Variants of a minibinder against a bacterial DUF5615 domain-containing protein

The target is a DUF5615 domain-containing protein from Bacteria.

Target sequence: MKILVDVNLTPRWVGFLGEHGLVAVHWSSLGALNAKDEELLEAAIRGEYVLLTHDQDMGTLLALKQTTQPSVVLLRTSDLRPEVVGPKLVSILNDLREDLQAGALVVVEDERIRLRRLPI

Starting binder sequence: QRVENIYLDGMTLSEALAFARREVAAAPDSELEFMPGMITYSIPERRRDGRLVRRRYIFRRRQ

Computed backbone of the complex, before any changes:
């Protein structure tokens, strides 16, 4: 499982995830900082990434496209810093690894985790 | 869309989570939620009249 970090999340996520055994890249290493959401999704499909994002529009775009990939992890926590939410996120990625490989939208909130099986 | 609730009793939360993950893995547009003390999952179902409804299953931790 490889993680593509959306442009709107800190590049420090790559180092944090790497320290926890998860391969990750930040969008800034692959494409333009002003890329549209569709381009990020297409890159995630081509590279077999799970997309990590804070942008709610990604969930809407998944529903419109009716695809089974990519899986998307949407951070909706009050704090987005790797040192704060990172341990929780790593646990979720490991616990839901098979679900994320098969195709899911996972929404991470402070008190709740939601998973929707793709297509949605 | 109408939500239909069906309660499942007699499982630990760990057993309920494993069960729910298997159920949602088999169905597109299925949904799983979990939080401290509660696991919920739902499966979309097309009714005979063509309406789409969701059957919701709820596990609660005994307190």
């Amino acid at each position: 499982m490889k993680i593509l970090v959306d442009v709107n999340l800190t590049p420090r996520w790559v180092g944090f995830l790497g320290e926890h055994g998860l391969v990750a890249v930040h969008w800034s290493s692959l494409g333009a900082l002003n890329a549209k959401d569709e381009e990020l999704l297409e890159a995630a499909i081509r590279g077999e990434y799970v997309l990590l994002t804070h942008d709610q529009d990604m969930g809407t775009l998944l529903a419109l496209k009716q695809t089974t990939q990519p899986s998307v992890v949407l951070l909706r926590t009050s704090d987005l810093r790797p040192e704060v939410v990172g341990p929780k996120l790593v646990s979720i990625l490991n616990d839901l690894r098979e679900d994320l490989q098969a195709g899911a939208l996972v929404v991470v909130e402070d008190e709740r985790i939601r998973l929707r099986r793709l297509p949605i | 869309q109408r939500v239909e609730n069906i309660y499942l009793d007699g499982m630990t939360l760990s057993e309920a989570l494993a069960f729910a993950r298997r159920e949602v893995a088999a169905a597109p547009d299925s949904e799983l939620e979990f939080m401290p003390g509660m696991i919920t999952y739902s499966i979309p179902e097309r009714r005979r009249d063509g309406r789409l409804v969701r059957r919701r299953y709820i596990f609660r931790r005994r307190q």

Every structure and binding outcome here comes from computation rather than experiment.

1. Q: What happens on changing valine 24 to tyrosine, in the starting binder's first helix? A: The edit is predicted to weaken binding. Val24 only grazes the target's Leu115 and Arg117, and the mutant cannot be placed on the target with confidence. A large aromatic ring may be a poor fit for this spot, though no reliable structure confirms that. The starting design is kept.

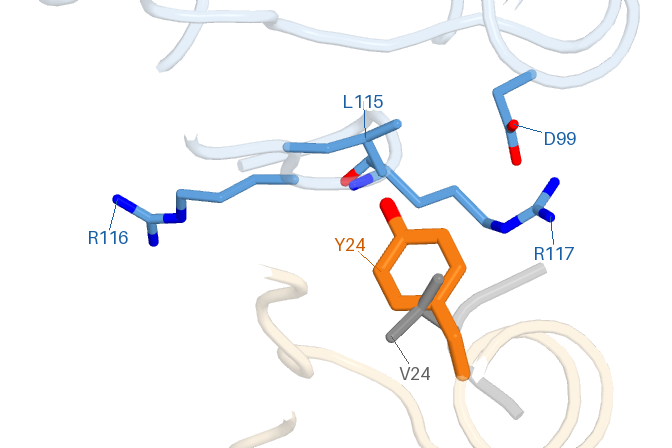
Valine 24 to tyrosine, with the old side chain in gray, the new one in orange, and target residues Asp99, Leu115, Arg116 and Arg117 in blue. Each close-up shows one of several predicted models, with close polar atoms joined by dashes; the description keeps to bonds found in a majority of the models.

2. Q: How does the binder fare with two loop edits, proline 28 to isoleucine and aspartate 29 to glutamate? A: This pair is predicted to weaken binding and is dropped. Pro28 rests against the target's Pro119, while Asp29 forms a salt bridge with target Arg116 and backbone hydrogen bonds with Arg117 and Pro119. The mutant's position is uncertain. Losing proline's rigidity or lengthening the acidic side chain could each unsettle the loop.

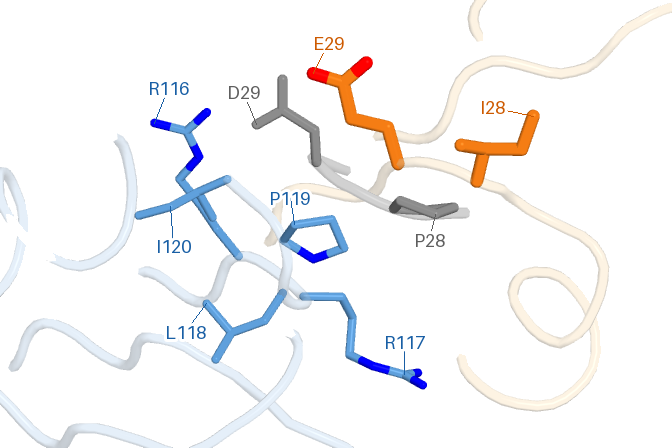
Proline 28 to isoleucine and aspartate 29 to glutamate, beside target residues Arg116, Arg117 and Pro119.

3. Q: What about serine 30 to glutamine, in the same loop, with methionine 35 to glutamate, in the second strand? A: Binding is predicted to weaken, so neither edit stays. The backbone of Ser30 hydrogen-bonds to that of target Arg117, and Met35 lies against target Arg112. A glutamate near an arginine looks attractive, but no dependable complex emerges to show such a pairing, and the two effects cannot be separated.

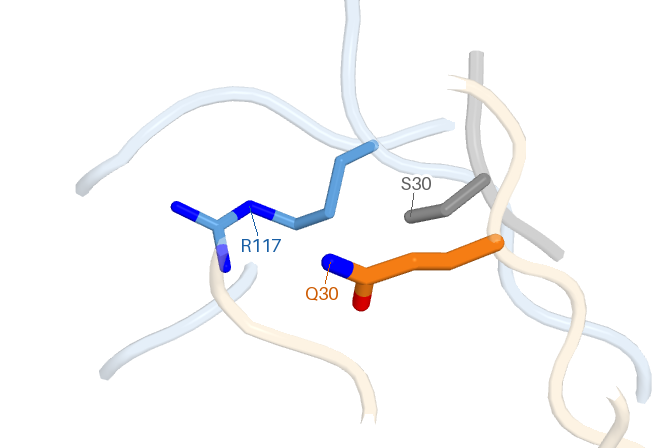
Serine 30 to glutamine, shown with the target's Arg117.

4. Q: What comes of changing aspartate's longer relative in the second strand, glutamate 33 to aspartate? A: The edit is predicted to weaken binding and is set aside. Glu33 lies against the target's Arg112 and Arg114 and forms a salt bridge with Arg112. Aspartate keeps the charge but is one carbon shorter and generally less suited to a strand. Either difference could matter, although the mutant's contacts remain unresolved.

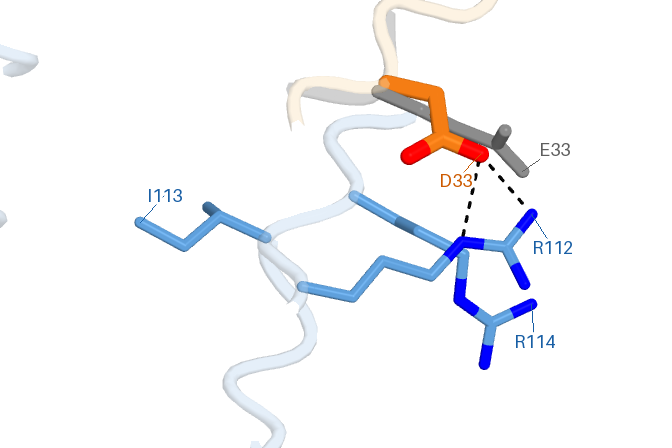
Glutamate 33 to aspartate, with target residues Arg112, Ile113 and Arg114.

5. Q: And if glutamate 33 to aspartate is combined with valine 24 to alanine in the helix? A: Compared with the starting design, this mutant is also predicted to weaken binding. It alters both the salt bridge partner of target Arg112 and the light contact with target Leu115 and Arg117, and it has no clear placement. Since aspartate is unfavorable alone, the result says little about alanine. Both edits are discarded.

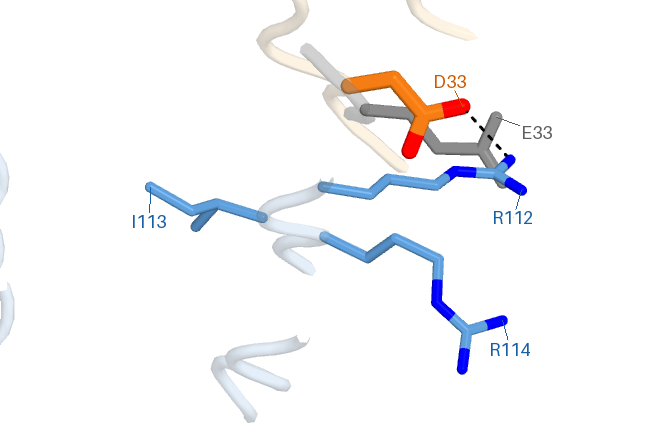
The glutamate 33 to aspartate edit of this mutant, near the target's Arg112, Ile113 and Arg114.

6. Q: What is the effect of two aromatic edits, valine 24 to tryptophan and serine 30 to tyrosine? A: Together they are predicted to weaken binding, and the starting design stands. Both original residues meet target Arg117, Val24 faintly from the helix and Ser30 through a backbone hydrogen bond from the loop. Two bulky rings may crowd this region, but the modelled complex is too uncertain to show it.

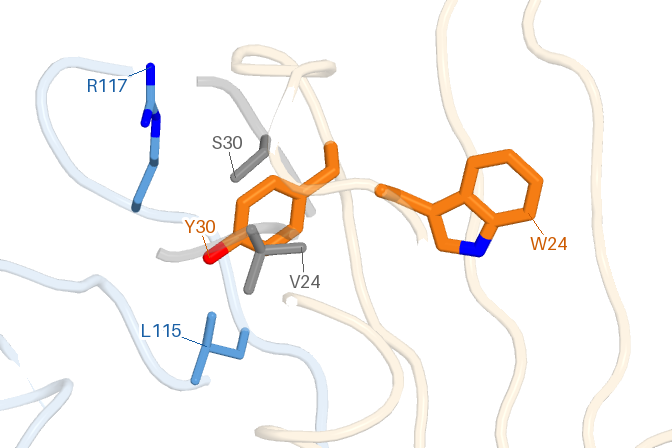
Valine 24 to tryptophan and serine 30 to tyrosine, with target residues Leu115 and Arg117.

7. Q: How does the loop edit alanine 27 to aspartate turn out? A: It is predicted to weaken binding and is not retained. Ala27 makes only glancing contact with target Arg117. An acid could in principle pair with that arginine, yet the mutant settles into no trustworthy arrangement on the target. So faint an original contact does not explain the loss.

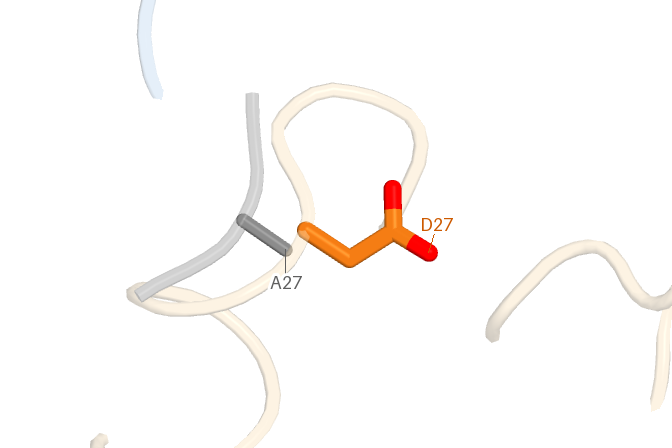
Alanine 27 to aspartate, with no target residue near enough to draw.

8. Q: What follows from glutamate 33 to asparagine and phenylalanine 34 to isoleucine, neighbors in the second strand? A: The pair is predicted to strengthen binding greatly, and this mutant becomes the best design so far. Asn33 still touches target Arg112 but gives up the salt bridge and the contact with target Arg114, which now forms a salt bridge with the binder's Glu31. Ile34, like the phenylalanine, has both a backbone hydrogen bond and side-chain contact with target Ile113. Isoleucine branches close to the backbone and favors strands, so it may steady this pairing, but the mutant does not isolate either edit.

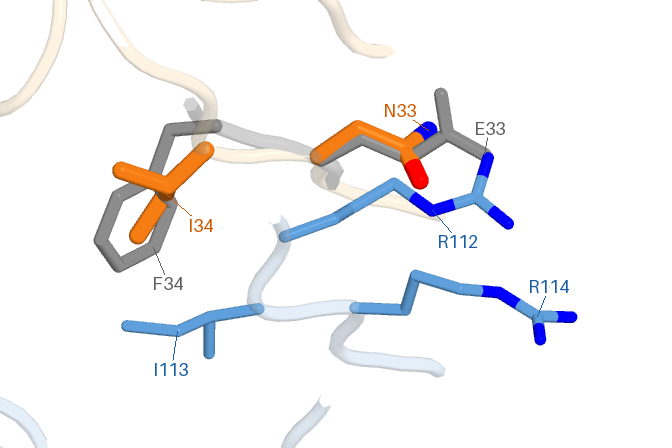
Glutamate 33 to asparagine and phenylalanine 34 to isoleucine, opposite target residues Arg112, Ile113 and Arg114.

9. Q: With Asn33 and Ile34 in place, what does leucine 13 to arginine do in the first helix? A: The edit is predicted to strengthen binding and is carried forward. Neither side chain at position 13 has a lasting contact with the target, so the effect is presumably indirect. Elsewhere, binder Arg21 gains a salt bridge with target Glu98 and loses its hydrogen bond to the backbone of target Asp95. Binder Leu32 now nestles against target Leu115, while binder Asp29 loses its backbone hydrogen bonds to target Arg117 and Pro119.

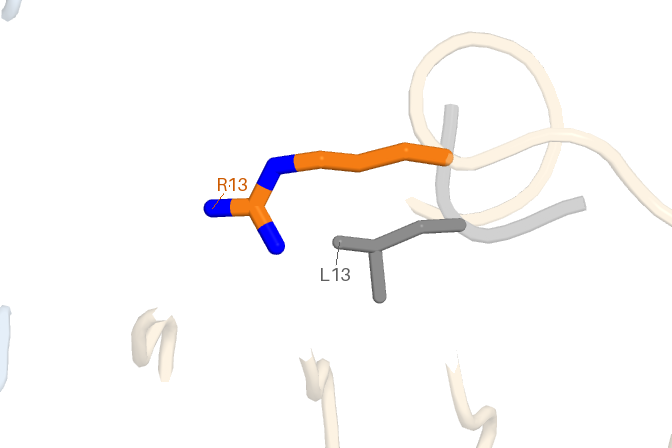
Leucine 13 to arginine, with no target residue within drawing range.

10. Q: What happens with arginine 21 to alanine in the helix and methionine 35 to threonine in the second strand? A: Binding is predicted to weaken sharply against the best design so far, which is retained. Arg21 leans on target Leu96 and forms salt bridges with Glu98 and Asp99, while Met35 contacts target Arg112. The mutant cannot be positioned reliably. Alanine has neither the charge nor the reach for those salt bridges, a plausible cause, though threonine may contribute.

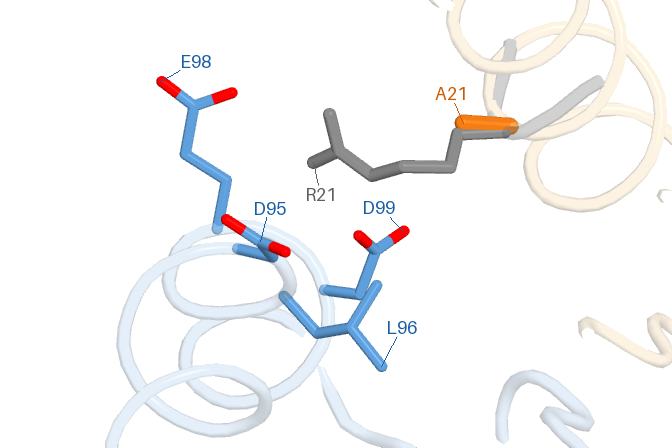
Arginine 21 to alanine, with the mutant laid onto the earlier design's pose beside target residues Asp95, Leu96, Glu98 and Asp99.

11. Q: How does the second strand respond to changing isoleucine 34 to leucine? A: This edit is predicted to weaken binding greatly, so isoleucine stays. Ile34 pairs its backbone with target Ile113 and sits against that side chain, whereas the leucine mutant has no well-defined bound position. The two amino acids share a size and an oily character but branch at different carbons, which suggests that shape or strand preference matters here.

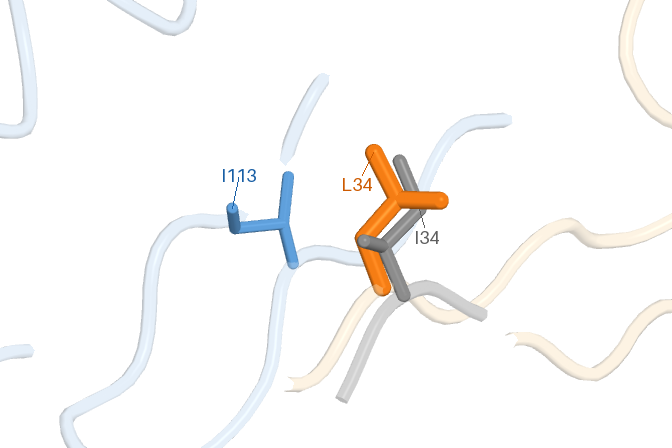
Isoleucine 34 to leucine, next to the target's Ile113.

12. Q: What about leucine 32 to phenylalanine, on the same face of that strand? A: The substitution is predicted to weaken binding by a wide margin and is rejected. Leu32 meets target Leu115 through both a backbone hydrogen bond and side-chain packing. The contacts of Phe32 cannot be established, but its broad, rigid ring may fit poorly where the two strands come together.

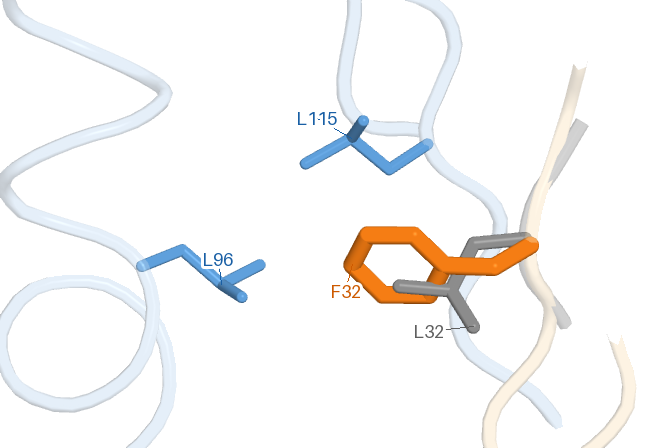
Leucine 32 to phenylalanine, with target residues Leu96 and Leu115.

13. Q: What results from leucine 32 to methionine together with isoleucine 34 to tyrosine? A: These edits are predicted to weaken binding greatly, and neither is kept. Met32 and Tyr34 preserve the backbone hydrogen bonds and packing with target Leu115 and Ile113, respectively, and the tyrosine also reaches target Leu96. Binder Asn33 loses its contact with target Arg112. Those small differences do not readily explain so large a drop, and they show that an added contact need not be a benefit.

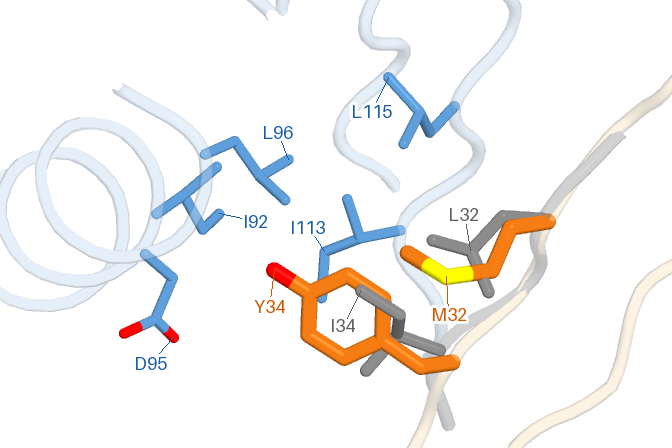
Leucine 32 to methionine and isoleucine 34 to tyrosine, among target residues including Leu96, Ile113 and Leu115.

14. Q: How does valine 24 to isoleucine in the helix combine with leucine 32 to alanine in the strand? A: Predicted binding is about the same, and the best design so far is unchanged. Ala32 keeps the backbone hydrogen bond to target Leu115 but loses the side-chain contact, while Ile24 settles against target Leu115 and Arg117, which valine only brushes. Binder Asp29 also loses its salt bridge with target Arg116. The larger helix residue may make up for the smaller strand residue by covering the same target leucine.

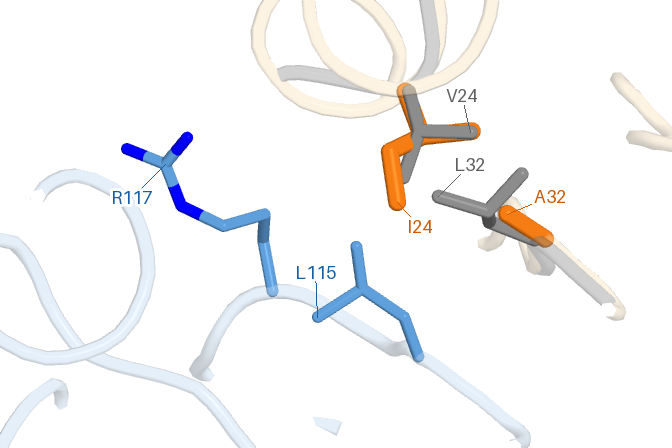
Valine 24 to isoleucine and leucine 32 to alanine, around the target's Leu115 and Arg117.

15. Q: What do leucine 32 to lysine and isoleucine 34 to histidine do? A: They are predicted to weaken binding severely and are left behind. The original strand residues lie against target Leu115 and Ile113 and hydrogen-bond to their backbones, and no credible complex is found for the mutant. Charged or polar groups are costly to bury against hydrocarbon side chains, which may account for the loss, though either edit could dominate.

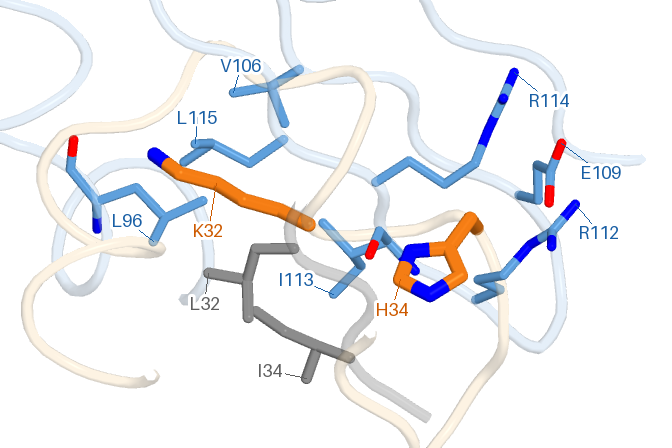
Leucine 32 to lysine and isoleucine 34 to histidine, overlaid on the earlier design's pose with target residues including Leu96, Ile113 and Leu115.

16. Q: What is the outcome of serine 30 to asparagine in the loop, with isoleucine 34 to phenylalanine in the strand? A: The combination is predicted to weaken binding greatly and is not adopted. Ser30 by now only skims target Leu115 and Arg116, while Ile34 holds against target Ile113. The new contacts are uncertain. A loss on restoring the starting phenylalanine fits a preference for isoleucine, but asparagine could share the responsibility.

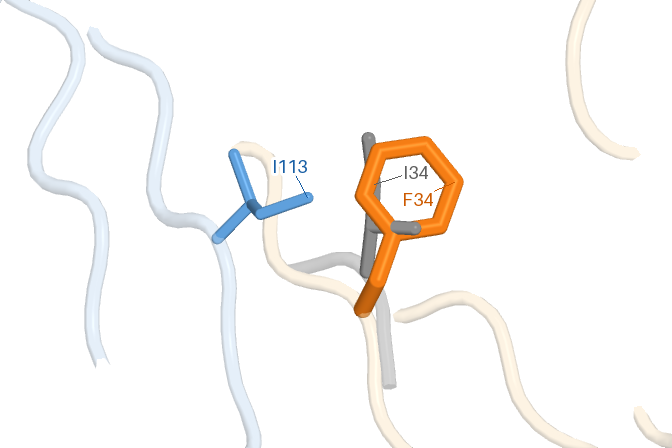
Isoleucine 34 to phenylalanine, with the mutant superimposed on the earlier design's pose near target Ile113.

17. Q: What happens with asparagine 33 to glutamate in the second strand and arginine 47 to aspartate in the third? A: Binding is predicted to strengthen, and both edits enter the best design so far. Where Asn33 simply touches target Arg112, Glu33 restores the salt bridge, and binder Glu31 gains packing against target Arg114. Position 47 has no persistent target contact before or after. The salt bridge is the most direct explanation, but both edits make the binder more negative, which may suit this arginine-rich part of the target.

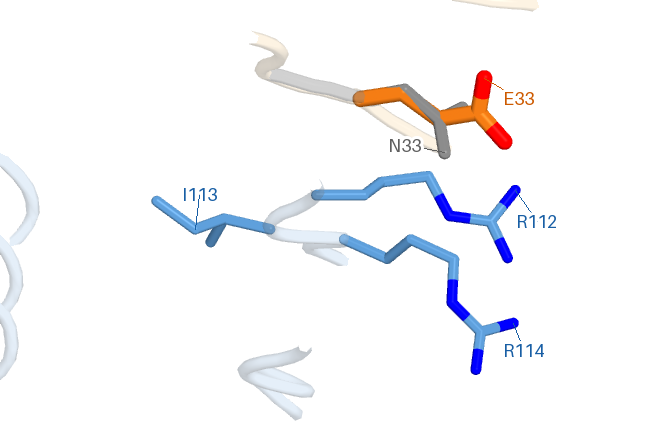
Asparagine 33 to glutamate, facing target residues Arg112, Ile113 and Arg114.

18. Q: How does this design fare with leucine 32 to proline and isoleucine 34 to tyrosine? A: The pair is predicted to weaken binding greatly, so Leu32 and Ile34 remain. Their backbones hydrogen-bond to target Leu115 and Ile113, respectively, and Leu32 adds side-chain contact. The mutant's placement is unreliable. Proline lacks a backbone amide hydrogen and tends to disrupt strands, so it may break the pairing, while Tyr34 also appears in the unfavorable mutant 13.

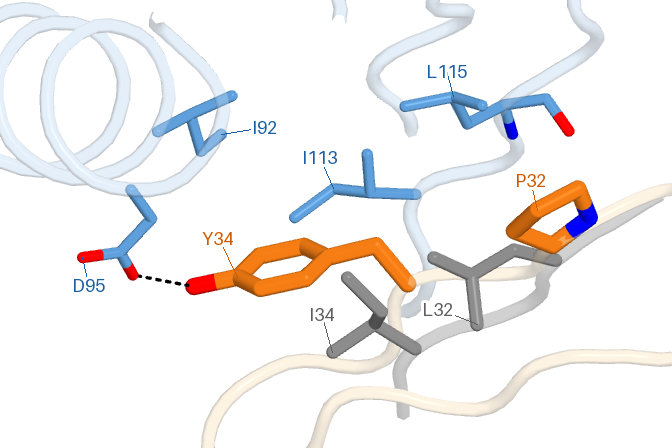
Leucine 32 to proline and isoleucine 34 to tyrosine, with target residues Ile92, Asp95, Ile113 and Leu115.

19. Q: What about proline 44 to leucine in the third strand and arginine 61 to aspartate in a loop near the binder's end? A: The edits are predicted to leave binding essentially unchanged and are not carried forward. Neither position has a stable contact with the target in either form. This suggests that making the binder more negative is not enough wherever the charge happens to sit.

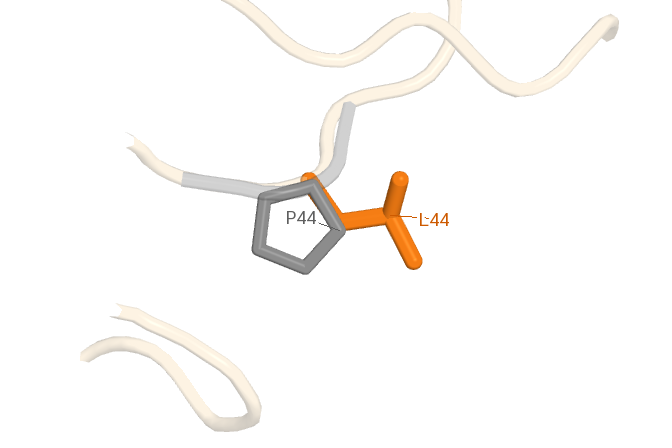
Proline 44 to leucine, with no target residue close enough to appear.

The best design overall is mutant 17, which is predicted to bind far more strongly than the start. Its net edits are leucine 13 to arginine, phenylalanine 34 to isoleucine and arginine 47 to aspartate, with position 33 back at its original glutamate. Its interface is modelled with confidence.

Final binder sequence: QRVENIYLDGMTRSEALAFARREVAAAPDSELEIMPGMITYSIPERDRDGRLVRRRYIFRRRQ

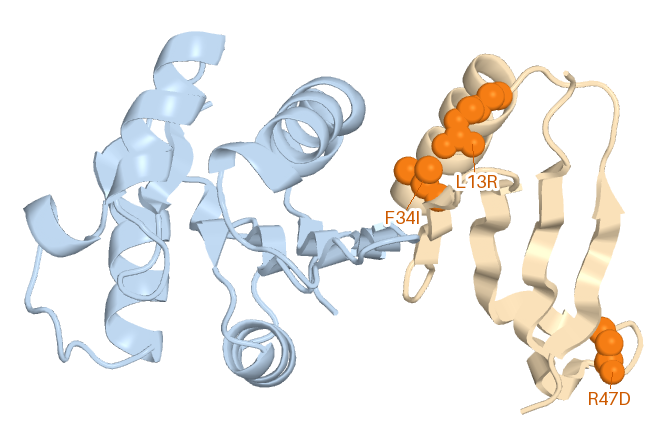
The whole final complex, with the target in pale blue, the binder in pale orange and the side chains that differ from the start as orange spheres.

For this target, the predictions favor a binder strand that pairs backbone to backbone with the target's strand, joining binder positions 32 and 34 to target Leu115 and Ile113. Both positions do best with aliphatic side chains of a particular shape. Isoleucine is preferred at 34, where even leucine fares far worse. Leucine suits 32, although alanine is tolerated when isoleucine at binder position 24 covers target Leu115.

Around that core, the predictions favor complementary charges. The binder's Asp29, Glu31 and Glu33 pair with the target's Arg116, Arg114 and Arg112, respectively, and binder Met35 also rests against Arg112. On the binder's helix, Arg21 supplies a long, positive side chain that contacts target Leu96 and reaches Glu98 and Asp99. Arginine at binder position 13 is favored too, apparently indirectly.

The predictions argue against phenylalanine at binder position 32, tyrosine at 24, and aspartate at 27 or 33, each unfavorable as a single edit. Evidence from paired edits is less certain, but it also discourages lysine or proline at 32, aromatic rings at 34, larger residues at 30, and removing the arginine at 21.